The site considered here, on a corrinoid adenosyltransferase from Candidatus Shapirobacteria, mixes aromatic and aliphatic side chains with charged ones, spread over helices and a loop. A binder has to cover the greasy patches without stranding charges or backbone groups that water would otherwise satisfy.

The binder is a 75-residue minibinder, and each variant is made from, and compared with, the best design so far. All structures and binding outcomes here are in silico predictions, not measurements.

Target sequence: MSIVTKTGDKGETGVMGKRLSKDDVLLETIGELDELMAVMGIVKLKIKINELIIKNINNDLYKISGLLAGWKVEIDLVSKIKKMEDEIYKKEKKMKLVNRFLKPGDDLDVWLNWARTVCRRAERRMVSLNKVEKIDKNILIFINRLSDYLFILSRRQK

Starting binder: DSEERRERLLQRFLERLKSAGVSDDVADRLIDGLKSRDFSRLMAIVEENSSSSSSSSDDLMYKILPFIKKEFRPR

## Variant 1: R73K and P74V

Near the end of binder helix 4, Arg73 rests on target Ala69, and Pro74 on target Gly70 and Trp71. Together, R73K and P74V are predicted to weaken binding. No reliable pose emerges, so neither change can be singled out.

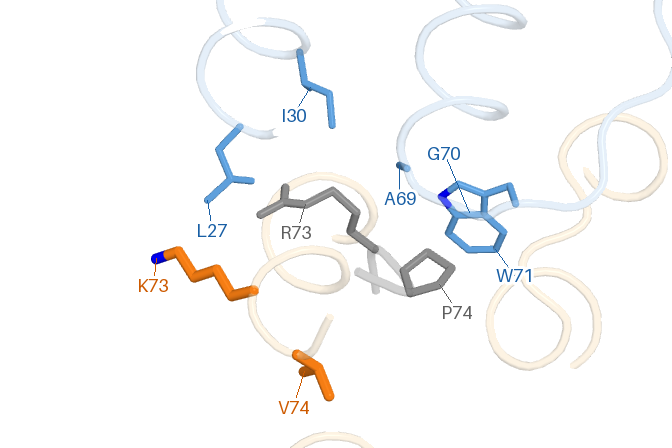
R73K and P74V overlaid on the earlier pose near target Ala69, Gly70 and Trp71, with old side chains gray, new ones orange and target residues blue. Throughout, dashed lines are the polar contacts of just the one model drawn; the description keeps to bonds found in a majority of the models.

## Variant 2: S40N and R73P

S40N replaces a helix 3 serine that hydrogen-bonds to the backbone of target Glu74, while R73P replaces the arginine against target Ala69. The pair is computed to be unfavorable. The pose is uncertain, though proline, lacking an amide hydrogen, may disturb helix 4.

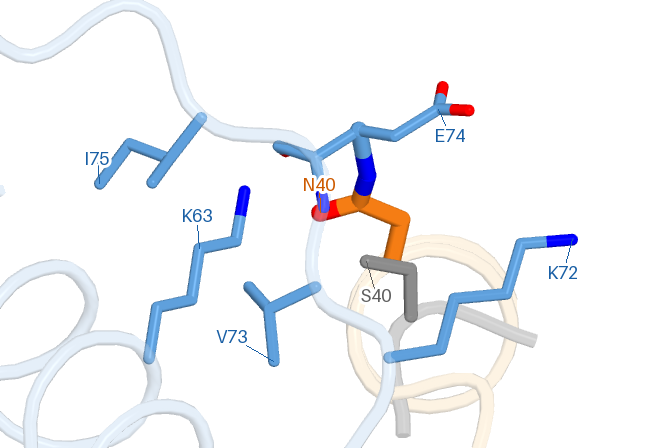
S40N with target Lys72, Val73 and Glu74.

## Variant 3: L42I and L65V

L42I alters a helix 3 leucine lying against target Trp71, and L65V a helix 4 leucine that grazes target Tyr62. This variant is a poorer predicted binder, without a dependable pose. Both new residues branch at the beta carbon, which may suit these helical positions poorly.

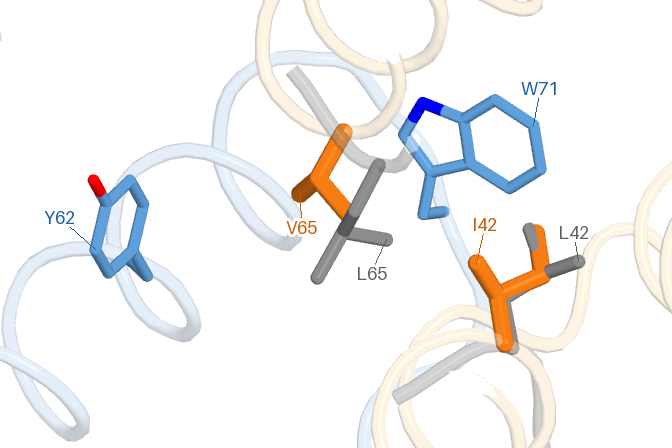
L42I and L65V with target Tyr62 and Trp71.

## Variant 4: L65M

L65M alone changes the leucine at the edge of target Tyr62. It is predicted to be tolerated, with little change in binding, and is not kept. Met65 finds no lasting contact, while binder Phe39 gains target Lys63 and Gly66.

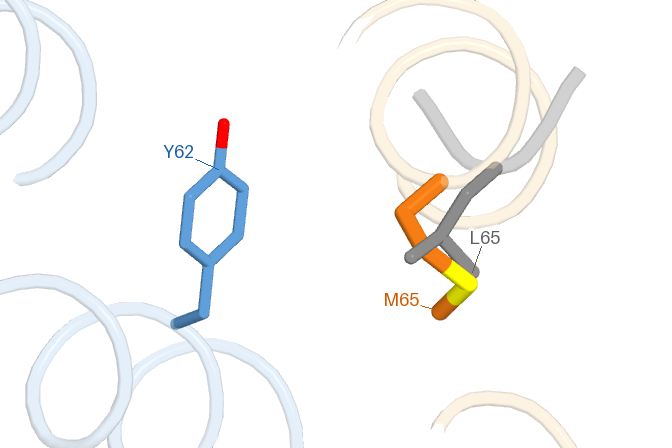
L65M beside target Tyr62.

## Variant 5: L34V

L34V shortens a helix 2 side chain that lies on target Trp71. The change is predicted to strengthen binding and is carried forward. Val34 only brushes the tryptophan, and binder Lys69 now packs against target Ser65. A smaller residue may let its neighbors settle, though the contacts give no clear explanation.

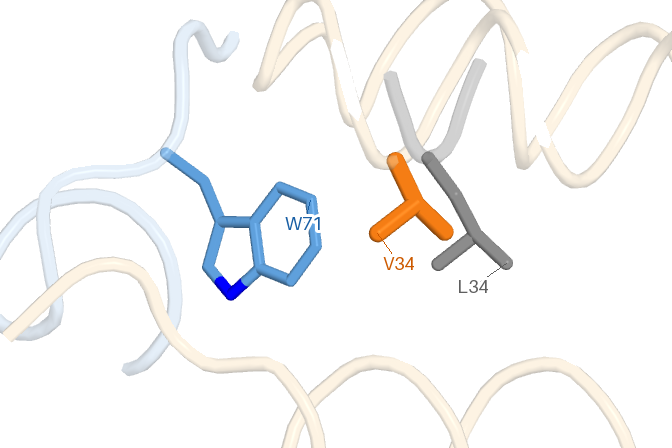
L34V beside target Trp71.

## Variant 6: K69E and P74A

K69E reverses the charge of a residue that contacts target Tyr62 and hydrogen-bonds to target Ser65. P74A removes the ring lying on target Gly70 and Trp71. The combination is predicted to be severely damaging, and no trustworthy pose results. Binder Lys69 pairs with target Asp34 in the starting design, so repulsion is a plausible contributor.

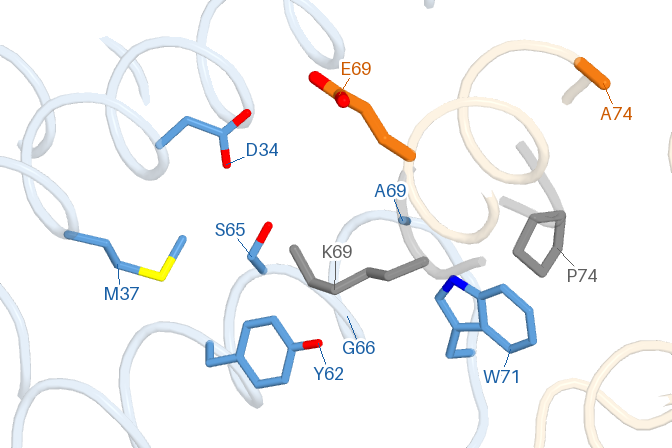
K69E and P74A overlaid on the earlier pose, with target Asp34, Tyr62, Ser65 and Trp71.

## Variant 7: L65I

L65I rearranges the branching of a leucine that now packs against target Tyr62. The variant is predicted to bind more weakly. Ile65 keeps that contact, but binder Lys69 loses its own with the tyrosine. As with valine earlier, beta branching may fit badly here.

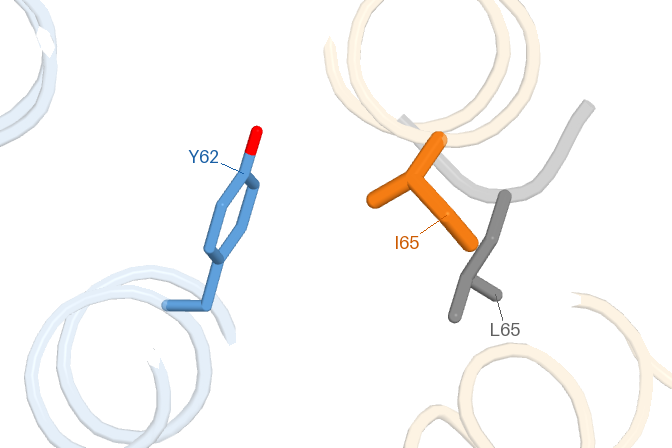
L65I beside target Tyr62.

## Variant 8: F39M and S40N

In helix 3, Phe39 touches target Tyr62, Trp71 and Val73, and Ser40 hydrogen-bonds to the backbone of target Lys72 and Glu74. F39M with S40N gives a better predicted binder, and both are kept. Met39 trades Tyr62 for target Gly66, Asn40 packs against Glu74 while retaining that hydrogen bond, and binder Met43 reaches target Asn59. A flexible methionine may fit more closely, but the credit cannot be divided.

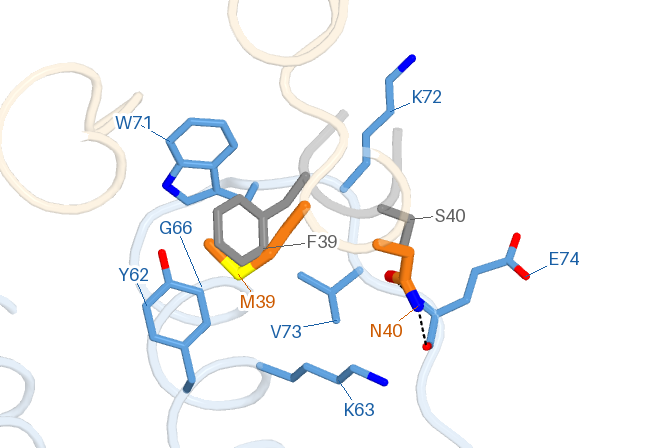
F39M and S40N with target Tyr62, Gly66, Trp71, Val73 and Glu74.

## Variant 9: S36E and F72I

S36E changes a helix 2 serine that skims target Lys72, and F72I a helix 4 ring resting on target Trp71. The pair is computed to be strongly unfavorable. Glu36 forms no salt bridge and Ile72 scarcely reaches the tryptophan, although binder Val34 closes in. In this pose, the lost aromatic packing may go uncompensated.

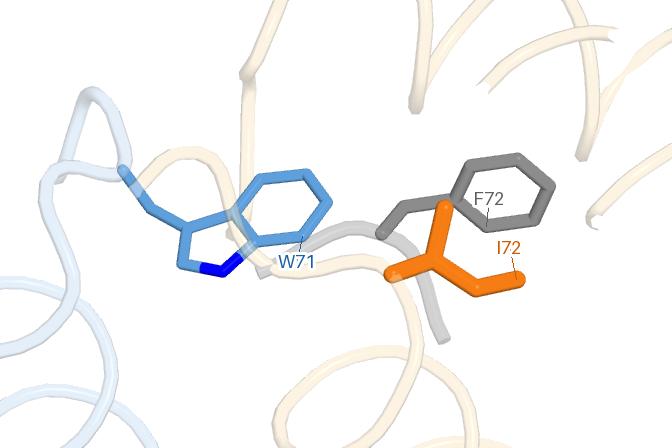
F72I beside target Trp71.

## Variant 10: S36E, L65M and K70A

S36E, at the fringe of target Lys72, is joined by L65M, against target Tyr62, and K70A, which has no lasting target contact. Predicted binding is essentially unchanged, and none is kept. Met65 holds the tyrosine, while binder Met39 leaves target Gly66. The tolerance of Glu36 here points toward F72I as the previous variant's problem.

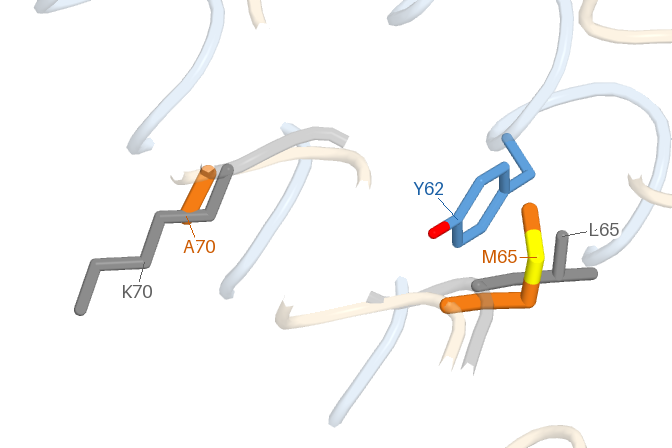
L65M and K70A with target Tyr62.

## Variant 11: M43E and M61L

M43E puts a charge in helix 3, where methionine spans target Asn59, Tyr62 and Lys63. M61L alters a helix 4 residue that grazes Asn59. Together they are predicted to weaken binding greatly. Glu43 forms a salt bridge with Lys63 but gives up the packing, Leu61 stays peripheral, and contacts along helix 4 reshuffle. One ion pair probably cannot repay the lost nonpolar cover.

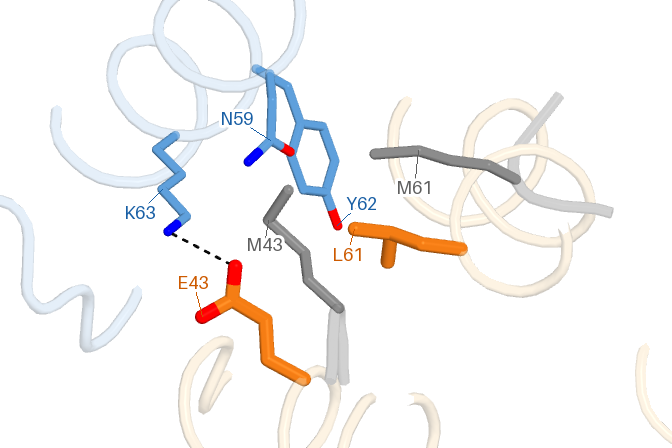
M43E and M61L with target Asn59, Tyr62 and Lys63.

## Variant 12: L65M, F72I and P74V

L65M, F72I and P74V replace binder residues that contact target Tyr62, Trp71, and Gly70 plus Trp71, respectively. The trio is predicted to be advantageous, and all three are carried forward.

The pose shifts. Ile72 now sits against target Leu26, Leu27 and Ala69, Met65 stays on Tyr62, and Val74 has no steady partner. Binder Asp38 gains a salt bridge with target Lys72. Each change appeared earlier in a variant with no predicted gain, so the benefit seems to depend on context, perhaps because this pose offers isoleucine an aliphatic patch.

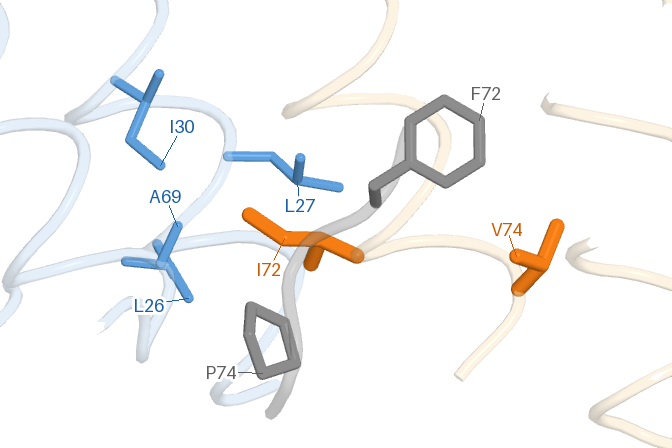
F72I and P74V near target Leu26, Leu27, Ile30 and Ala69, with the old binder overlaid on the new pose.

## Variant 13: I64V and R73I

I64V trims a helix 4 residue with no lasting target contact, and R73I replaces an arginine now lying on target Leu27. The result is a far poorer predicted binder. Ile73 hardly reaches Leu27, and binder Asp58 loses its hydrogen bond to target Tyr62. Arginine's length may matter, although Val64 could also loosen the binder's own packing.

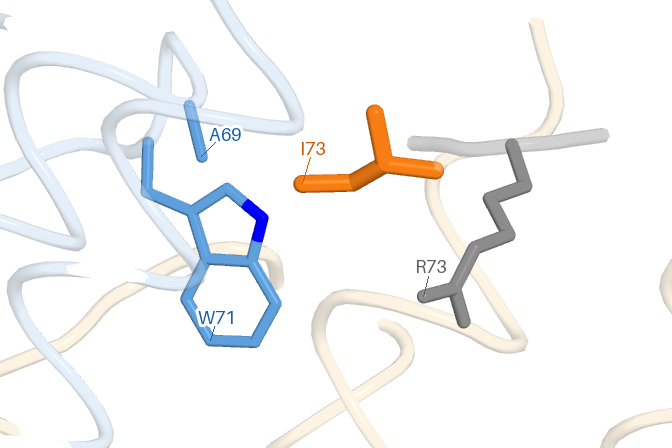
R73I near target Ala69 and Trp71, with the old binder overlaid on the new pose.

## Variant 14: S52K

S52K adds a charge at a binder loop position with no steady target contact. Its computed effect is neutral, and it is not kept. Lys52 also finds no partner and presumably faces solvent.

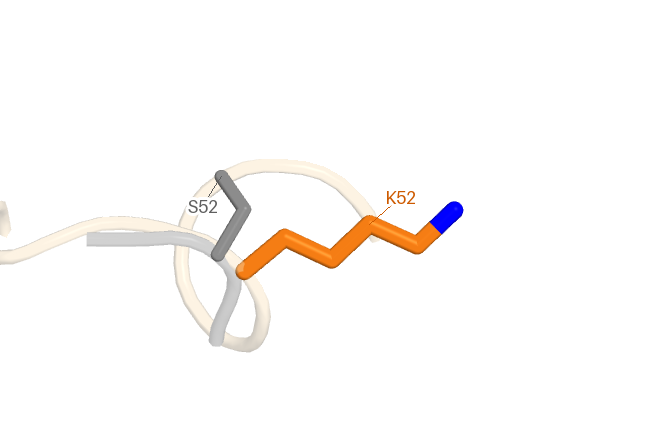
S52K, with no target residue close enough to draw.

## Variant 15: I68G

I68G strips away a helix 4 side chain that leans on target Trp71. The variant is predicted to bind far more weakly. No credible pose remains, probably because glycine both uncovers the tryptophan and destabilizes the helix.

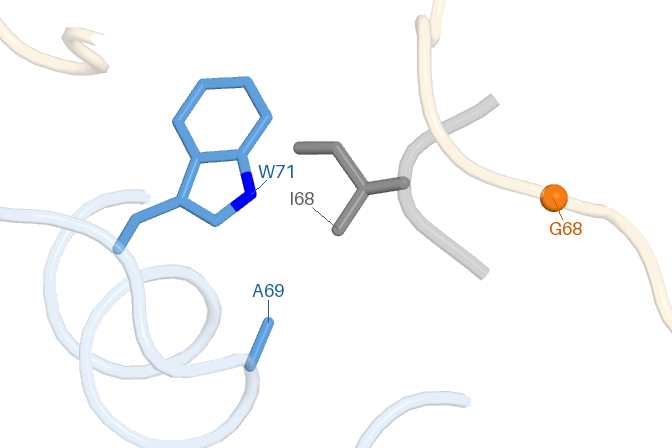
I68G overlaid on the earlier pose, with target Ala69 and Trp71.

## Variant 16: D58M and P66D

In helix 4, Asp58 forms a salt bridge with target Lys44 and a hydrogen bond with target Tyr62, while Pro66 has no steady partner. D58M with P66D is computed to be favorable, and both are kept. Met58 merely brushes Tyr62 and Asp66 makes no lasting contact. However, binder Met65 gains target Ser65, and binder Phe67 reaches target Trp71 as Met39 leaves it. Removing a mid-helix proline may let the helix seat better, though neither change is tested alone.

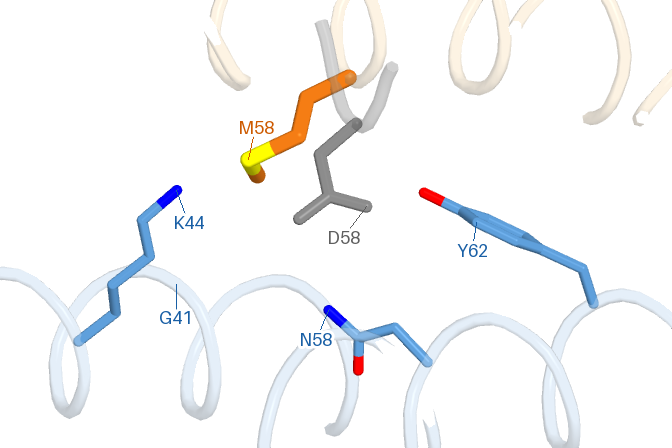
D58M with target Lys44 and Tyr62.

## Variant 17: M39L and I68M

M39L changes the residue against target Lys63 and Val73, and I68M the one against target Trp71. The pair is predicted to be tolerated without gain and is not kept. Leu39 preserves its contacts, and Met68 adds target Ser65, Gly66 and Ala69. Binder Asp38 and Met65 each lose some packing, which may offset those additions.

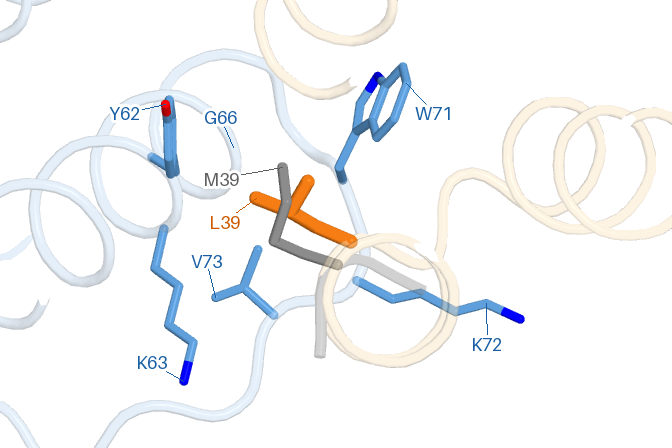
M39L with target Lys63, Lys72 and Val73.

## Variant 18: M58L and E71D

M58L alters a residue at the margin of target Tyr62, and E71D shortens a helix 4 glutamate hydrogen-bonded to target Trp71. Predicted binding stays about level, and neither is kept. Leu58 remains marginal and Asp71 loses the hydrogen bond, suggesting that this bond contributes little.

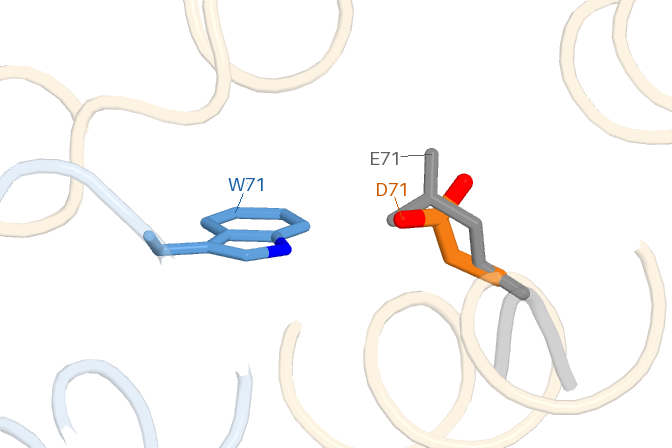
E71D beside target Trp71.

## What this target wants from a binder

The best design overall is variant 16, carrying L34V, F39M, S40N, D58M, L65M, P66D, F72I and P74V. It is a far better predicted binder than the start, and its interface is modelled with confidence.

Final binder: DSEERRERLLQRFLERLKSAGVSDDVADRLIDGVKSRDMNRLMAIVEENSSSSSSSSMDLMYKIMDFIKKEIRVR

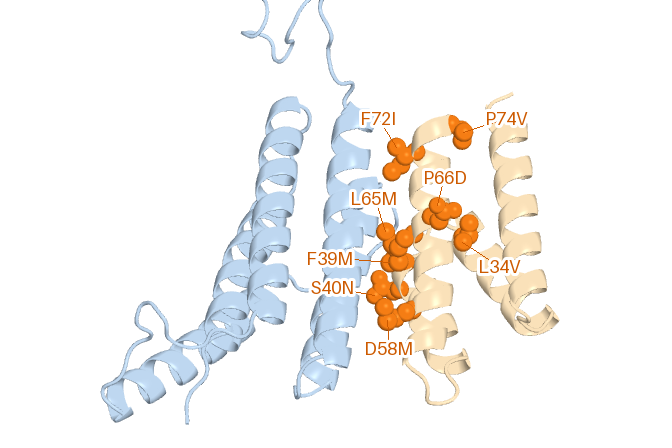
The final complex, with the target pale blue, the binder pale orange and side chains that differ from the start as orange spheres.

The predictions favor nonpolar cover for target Trp71, supplied by binder Val34, Leu42, Phe67 and Ile68. Position 68 accepts isoleucine or methionine. Around target Tyr62, they favor methionine at binder position 43 and methionine or leucine at 65. Methionine or leucine also suits position 39, against target Lys63 and Val73. In the shifted pose, binder Ile72 covers target Leu26, Leu27 and Ala69.

Polar contacts frame this core. The backbone of binder Arg37 and Met39 hydrogen-bonds to that of target Lys72, and binder Asn40 to the backbone of target Glu74. Binder Asp38, Glu47, Lys69 and Arg75 pair with target Lys72, Lys55, Asp34 and Asp23, respectively.

The predictions argue against glycine at binder position 68 and beta branching at 65. Less certainly, since these changes came in pairs, they disfavor acids at 43 or 69 and replacing Arg73.